An arginine stands out on the site studied here, in a nuclear receptor domain-containing protein from Cellia: it meets the binder, a 94-residue helical minibinder, just where the binder's second helix turns into a loop.

Target sequence: MSIPVQGSEVAKPGLIWVDPIDSDSLLDIPCKVCGDRSSGKHYGIYSCDGCSGFFKRSIHRNRVYTCKAAGELKGRCPVDKTHRNQCRACRLSKCFQSAMNKDGK

Starting binder: GLSEEEIRRILRRIEELKRRIRETFELIKRNIANPELYERYMRNQDDNISDAEQEENPEYALEIYEEQERLLERMYRRVLEEKERREREERRRQ

Structure prediction before any mutation:
């Protein structure tokens, strides 16, 4: 592998279209990252559109996030459907811990 | 990097987009038939907005807000089409 092109070229953010009318895409299987209802397998795990989109954007831009929590919470911020946006570092870490990967089907 | 003028222009554009995004959310909320689908959709959109608000690169933040606005406009049109379909069916039953 050559050294990747470091974020110098900016890809579109890759926001995910979710049809507001079509409920058939929702499963009773929880997102392995945050527990919201999944819309299927994304990047190798059952995940919601929010977490799959977040992972996609993070990987495409080679994002590195820093957890800003203090003390015991550092690296341990809650990642559930109501808190998943509070710490991008912990959310991405949990994506990887849940076996999300760019080669997953 | 970006000049001071370019940054100010981007920030003004972002504020305009945030206003339009909020207005479109309200329109969707008033017209969508299924509140559960609205709440799911809102959580996904909150993800995008939160990501943009935490972004230190103003050009990338702007790109997120612009794409968010386009997605919401598409969503609003879809919601209106479904509402009109429901209303036509109701009129036929009368």
């Amino acid at each position: 592998m050559s050294i990747p092109v470091q974020g110098s070229e900016v890809a579109k953010p890759g926001l995910i279209w979710v049809d507001p009318i079509d409920s058939d895409s929702l499963l009773d299987i929880p997102c392995k990252v945050c527990g919201d209802r999944s819309s299927g397998k994304h990047y190798g795990i059952y995940s919601c559109d929010g977490c799959s989109g977040f992972f996609k954007r993070s990987i495409h831009r080679n994002r590195v996030y820093t957890c800003k929590a203090a003390g015991e919470l550092k690296g341990r911020c809650p990642v559930d459907k109501t808190h998943r946006n509070q710490c991008r570092a912990c959310r991405l870490s949990k994506c990887f811990q849940s076996a999300m990967n760019k080669d997953g089907k | 990097g970006l000049s001071e003028e370019e940054i100010r222009r981007i920030l003004r554009r972002i504020e305009e987009l945030k206003r339009r995004i909020r207005e479109t959310f309200e329109l969707i909320k008033r017209n969508i038939a299924n509140p559960e689908l609205y709440e799911r959709y809102m959580r996904n959109q909150d993800d995008n907005i939160s990501d943009a608000e935490q972004e230190e690169n103003p050009e990338y933040a702007l790109e997120i807000y612009e794409e968010q606005e386009r997605l919401l406009e598409r969503m609003y049109r879809r919601v209106l089409e479904e509402k009109e379909r429901r209303e036509r069916e109701e009129r036929r039953r009368q």

That residue, target Arg88, belongs to a basic patch with Arg57, Arg61, Arg63, Arg84 and Arg91. Elsewhere the target presents an acidic loop containing Asp22 and Asp24. All structures and binding outcomes here are computed predictions, with no measurements behind them. Each round makes one substitution in the baseline, the best design so far.

## Round 1: D47F

Binder Asp47, in helix 2, forms salt bridges with target Arg84 and Arg91 and a hydrogen bond with Asn85. D47F is a predicted loss for binding. The variant cannot be placed reliably, plausibly because phenylalanine offers these polar partners neither charge nor hydrogen bonds.

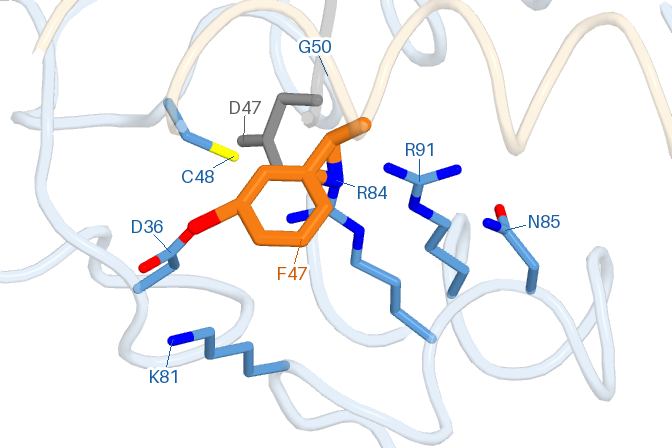
D47F near target Arg84, Asn85 and Arg91, with the old side chain gray, the new one orange and target residues blue. Throughout, dashed lines are the polar contacts of just the one model drawn; the discussion ignores those that don't recur across predictions.

## Round 2: D47E

Glutamate keeps the charge that binder Asp47 presents to target Arg84 and Arg91, but adds a methylene. The model's output for D47E is severely impaired binding. No dependable complex emerges, which suggests that the carboxylate's reach matters as well as its charge.

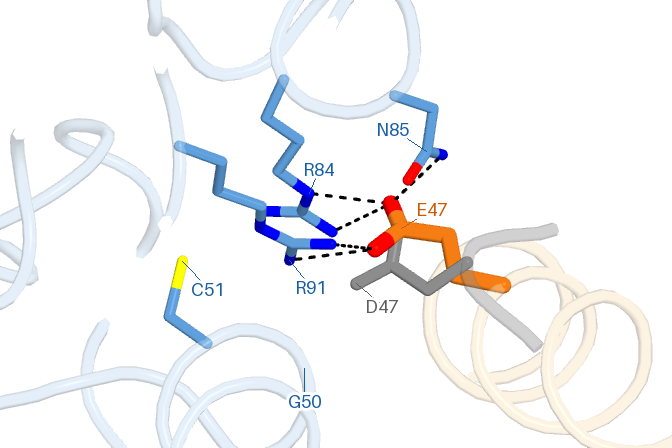
D47E beside target Arg84, Asn85 and Arg91.

## Round 3: N44Q

Binder Asn44, in helix 2, only grazes target Asp49 and Gly50. Per the model, N44Q probably leaves recognition of the target intact. The longer amide hydrogen-bonds to the backbone of target Ile16 without evident benefit, and the baseline keeps asparagine.

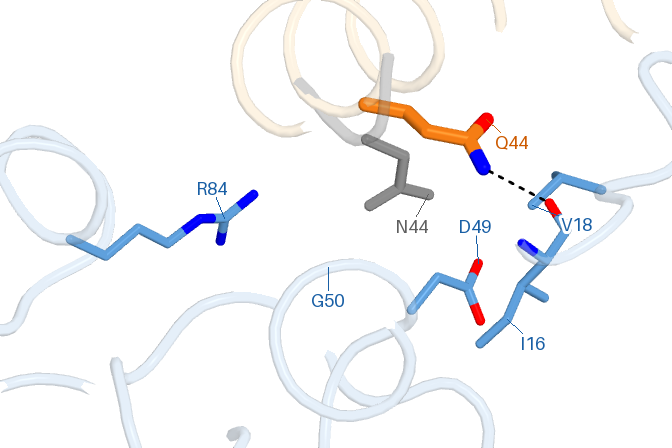
N44Q with target Ile16, Asp49 and Gly50.

## Round 4: E55I

Binder Glu55, in the loop after helix 2, forms salt bridges with target Arg63 and Arg88. Our model estimates that E55I greatly diminishes binding. The binder's placement becomes uncertain, probably because a hydrocarbon side chain cannot replace those ion pairs.

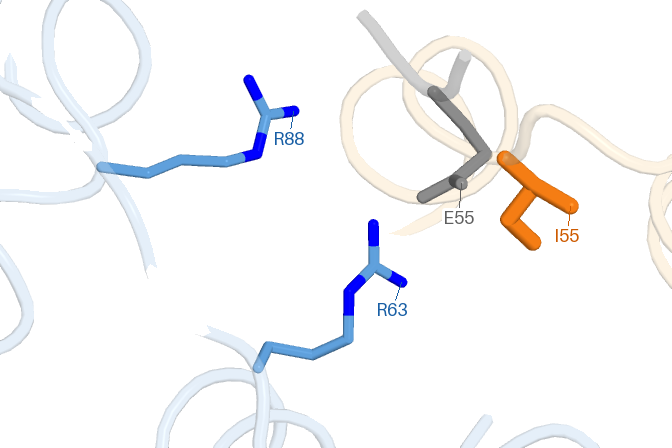
E55I beside target Arg63 and Arg88.

## Round 5: I64K

Binder Ile64, in helix 3, has no consistent contact with the target. Adding I64K should make binding much weaker. There is no trustworthy pose, so contacts do not explain this; lysine might disturb helix packing or be repelled by the basic patch.

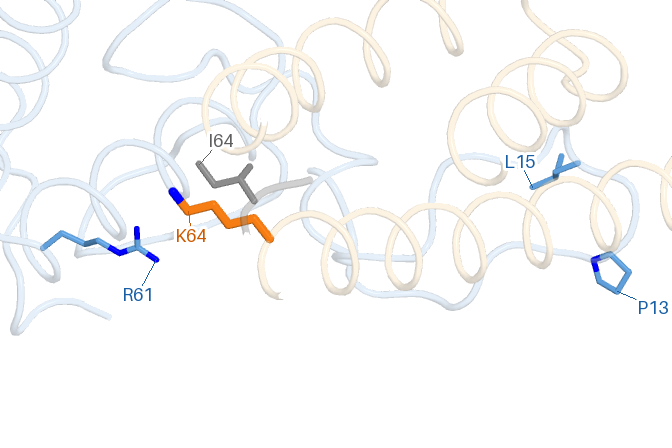
I64K with target Pro13, Leu15 and Arg61.

## Round 6: D51L

Binder Asp51, in helix 2, pairs with target Arg57 and Arg88. The D51L variant's predicted grip is far looser than before. It finds no convincing bound arrangement, presumably because leucine leaves the arginines without their shared countercharge.

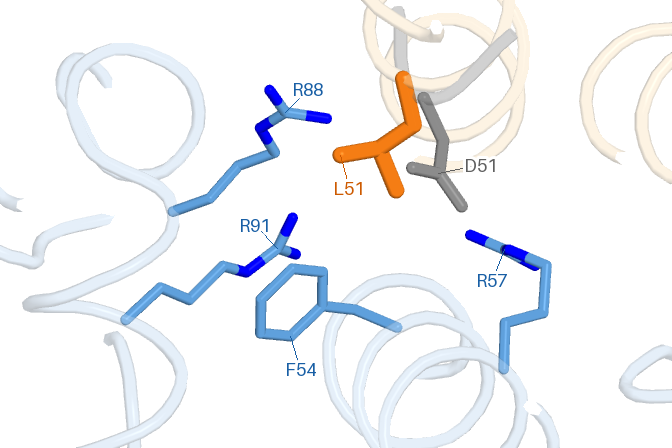
D51L among target Phe54, Arg57, Arg88 and Arg91.

## Round 7: E55W

Tryptophan replaces binder Glu55, the acidic partner of target Arg63 and Arg88. E55W is a large computed loss for binding, and no reliable complex results. Aromatic rings can stack against arginine, but here that seems a poor substitute for charge pairing.

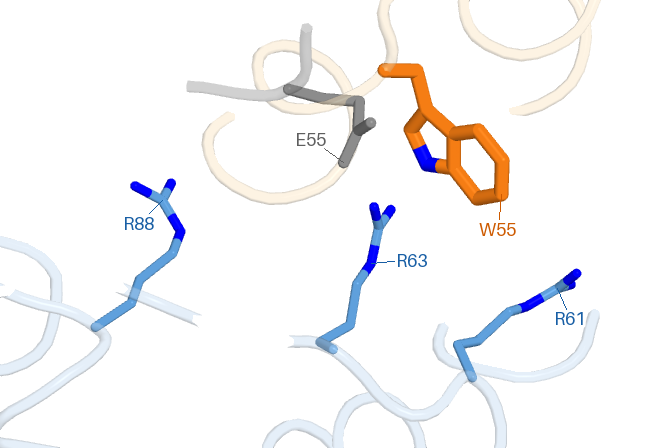
E55W near target Arg61, Arg63 and Arg88.

## Round 8: D47R

This substitution reverses the charge of binder Asp47, which faces target Arg84 and Arg91. For D47R, the model reports strongly impaired binding. The docking is uncertain, and repulsion between arginines is a likely cause.

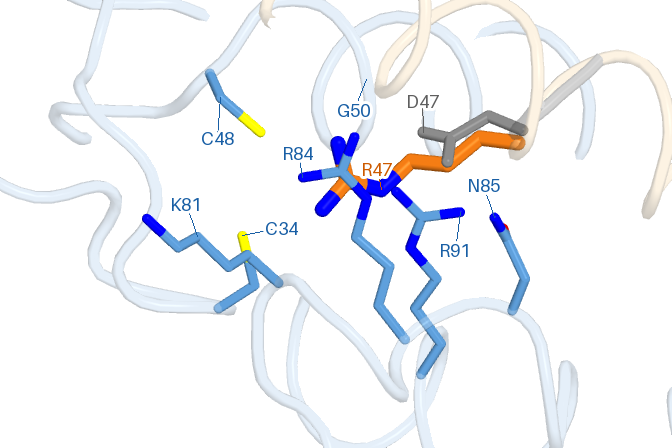
D47R laid onto the earlier design's pose, near target Lys81, Arg84 and Arg91.

## Round 9: D47N

Asparagine mimics the shape of binder Asp47 but lacks the charge that engages target Arg84 and Arg91. Per the model, D47N probably impairs recognition. In a shifted pose, the amide lies against target Gly50 and hydrogen-bonds to Arg84, while binder Arg43 loses its salt bridge to target Asp36. Taken together, the variants at 47 imply a need for both negative charge and short reach. The starting design remains the baseline.

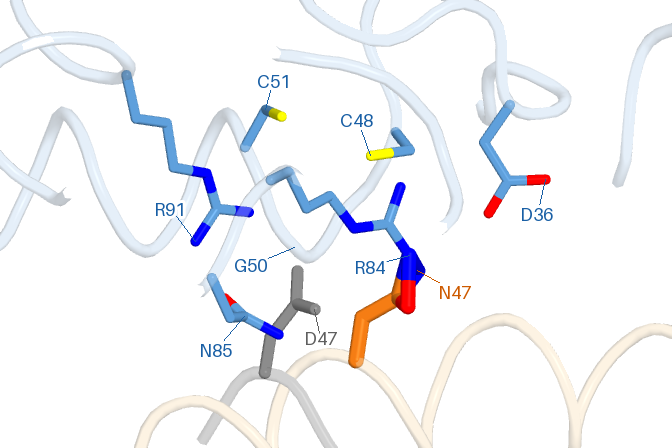
D47N with target Gly50, Arg84, Asn85 and Arg91.

## Round 10: R74L

Binder Arg74, in helix 3, rests against target Trp17. Our model estimates that R74L leaves binding essentially unchanged. Leucine touches the same ring, so this contact apparently needs no charge. The substitution is not kept.

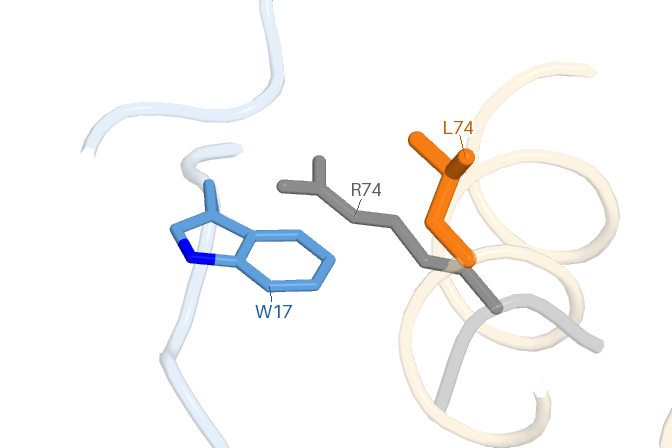
R74L beside target Trp17.

## Round 11: E55D

Aspartate shortens binder Glu55, the loop acid that pairs with target Arg63 and Arg88. Adding E55D is expected to make binding much tighter. Those salt bridges persist, while binder Glu56 gains one with target Lys68 and binder Tyr60 settles against target Arg63. Binder Gln54 gives up a backbone hydrogen bond to target Arg88. The shorter, less flexible acid may seat the loop better against the basic patch. E55D joins the baseline.

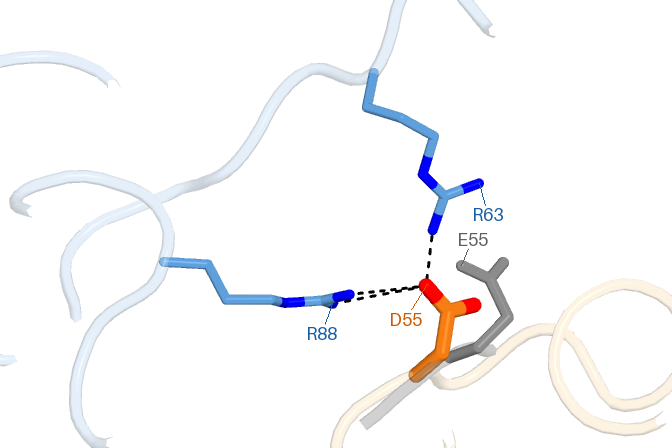
E55D with target Arg63 and Arg88.

## Round 12: Y60F

Binder Tyr60, in helix 3, leans on target Arg63, and phenylalanine removes only its hydroxyl. The Y60F variant's modelled grip is much looser. The ring still meets target Arg63, and Arg61 too, but the salt bridge from binder Glu56 to target Lys68 disappears, along with some packing elsewhere. The hydroxyl may suit these polar surroundings, although the ring's own contacts do not explain so large an effect.

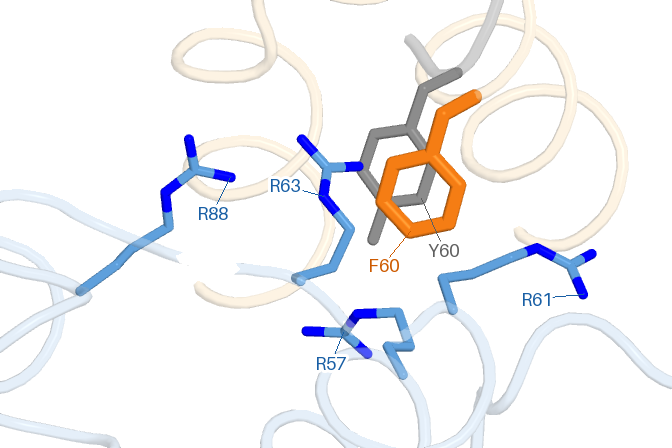
Y60F among target Arg57, Arg61, Arg63 and Arg88.

## Round 13: M75R

Binder Met75, in helix 3, lies against target Trp17. M75R is a large predicted gain for binding. The pose shifts, and the arginine forms salt bridges with target Asp22 and Asp49. Binder Leu37 now touches target Asp24 and Leu26, and binder Arg40 hydrogen-bonds to the backbone of target Ser23. The positive charge probably helps draw the acidic loop against the binder. The baseline becomes E55D/M75R.

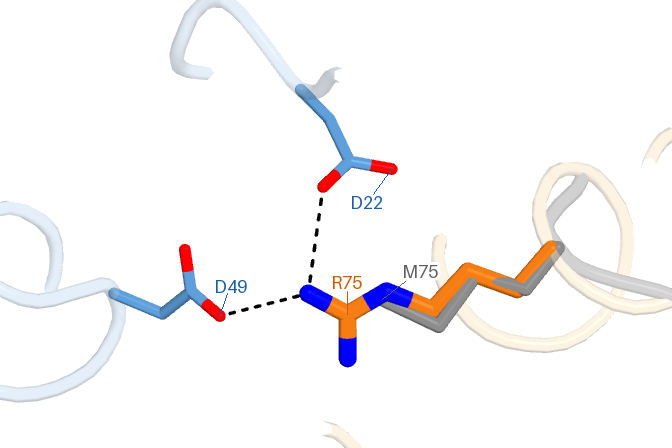
M75R with target Asp22 and Asp49, the old binder laid onto the new pose.

## Round 14: L37R

Binder Leu37, in helix 2, nestles against target Asp24 and Leu26. The model's output for L37R is heavily impaired binding. The arginine forms a salt bridge with target Asp24, but the pose moves and binder Arg75 loses its bridge to target Asp22. A new ion pair can apparently cost more in surrounding contacts than it returns.

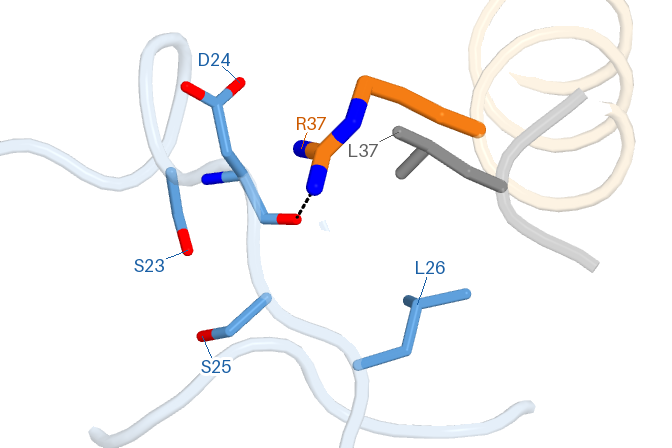
L37R beside target Ser23, Asp24, Ser25 and Leu26.

## Round 15: R40S

Binder Arg40, in helix 2, hydrogen-bonds to the target backbone at Ser23 and Ser25, touches Leu26 and pairs with Asp49. Per the model, R40S probably impairs recognition severely. Serine retains only the Leu26 contact, and in the altered pose binder Tyr41 loses its hydrogen bond to target Asp24. A short, neutral side chain seems unable to span these partners.

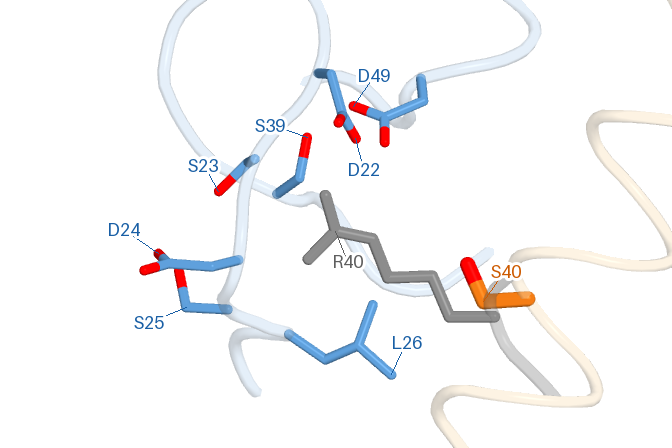
R40S with target Ser23, Ser25, Leu26 and Asp49.

## Round 16: R78E

Binder Arg78, in helix 3, forms salt bridges with target Asp22 and Asp24. Our model estimates that R78E sharply diminishes binding. Glutamate merely brushes target Ile21, the binder repositions, and helix 2 loses contacts with the acidic loop. Repulsion between like charges is the probable reason.

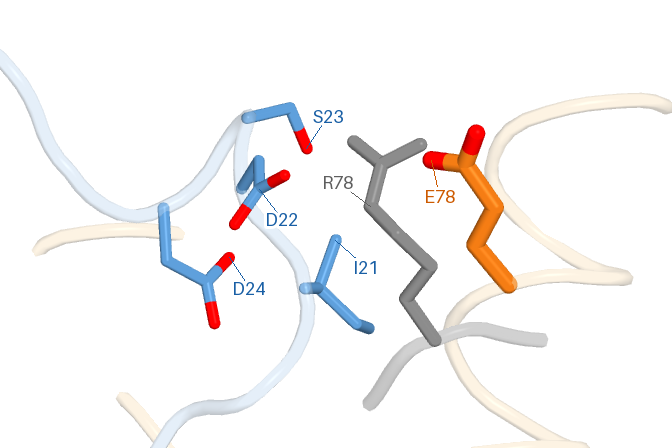
R78E near target Ile21, Asp22 and Asp24.

## Round 17: L27V

Binder Leu27, in helix 1, makes no lasting contact with the target. Adding L27V is predicted to make binding weaker. Valine makes none either, so the contacts offer no clear explanation. Being smaller and β-branched, it may support the helical fold less well.

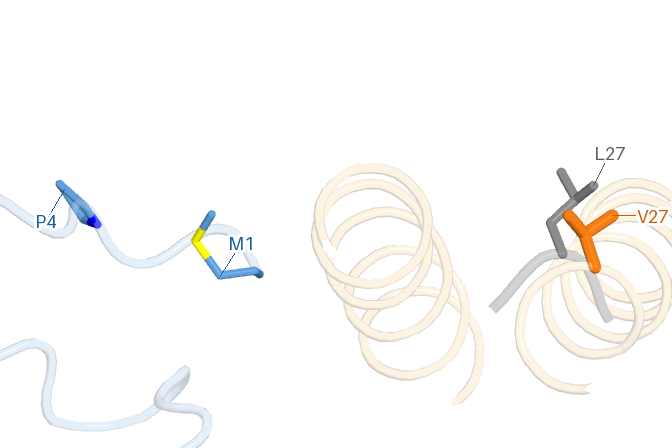
L27V with target Met1 and Pro4.

## What this target wants

The best design overall is E55D/M75R, predicted to bind far better than the start through a confidently modelled interface.

Final binder: GLSEEEIRRILRRIEELKRRIRETFELIKRNIANPELYERYMRNQDDNISDAEQDENPEYALEIYEEQERLLERRYRRVLEEKERREREERRRQ

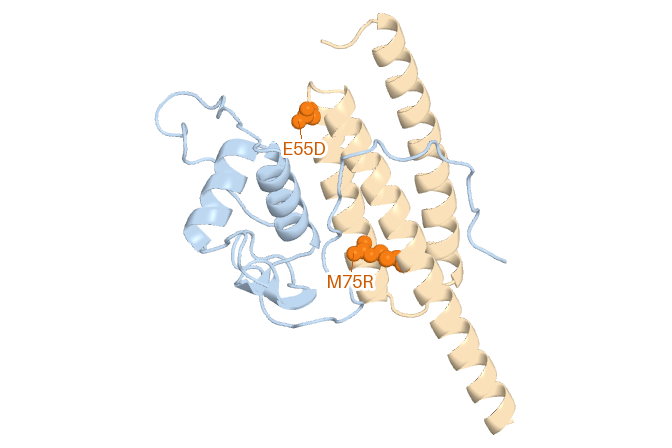
The final complex, with the target pale blue, the binder pale orange and the E55D/M75R side chains as orange spheres.

Against the basic patch, the predictions favor short acids: binder Asp47 for target Arg84 and Arg91, binder Asp51 for target Arg57 and Arg88, and binder Asp55 for target Arg63 and Arg88. Aspartate outperforms glutamate at both 47 and 55, and nearby position 60 prefers tyrosine to phenylalanine.

Against the target's acidic loop and Asp49, they favor arginine at binder positions 40, 75 and 78, with leucine at 37 for packing. Positions 44 and 74 appear more tolerant, though each is tested only once, in the starting design.

The predictions argue against hydrophobic replacements for the binder's key acids, charge reversal at 47 or 78, and a new salt bridge that disrupts established contacts. They also favor keeping binder Leu27 and Ile64: a residue with no steady target contact at the time it is changed can still matter.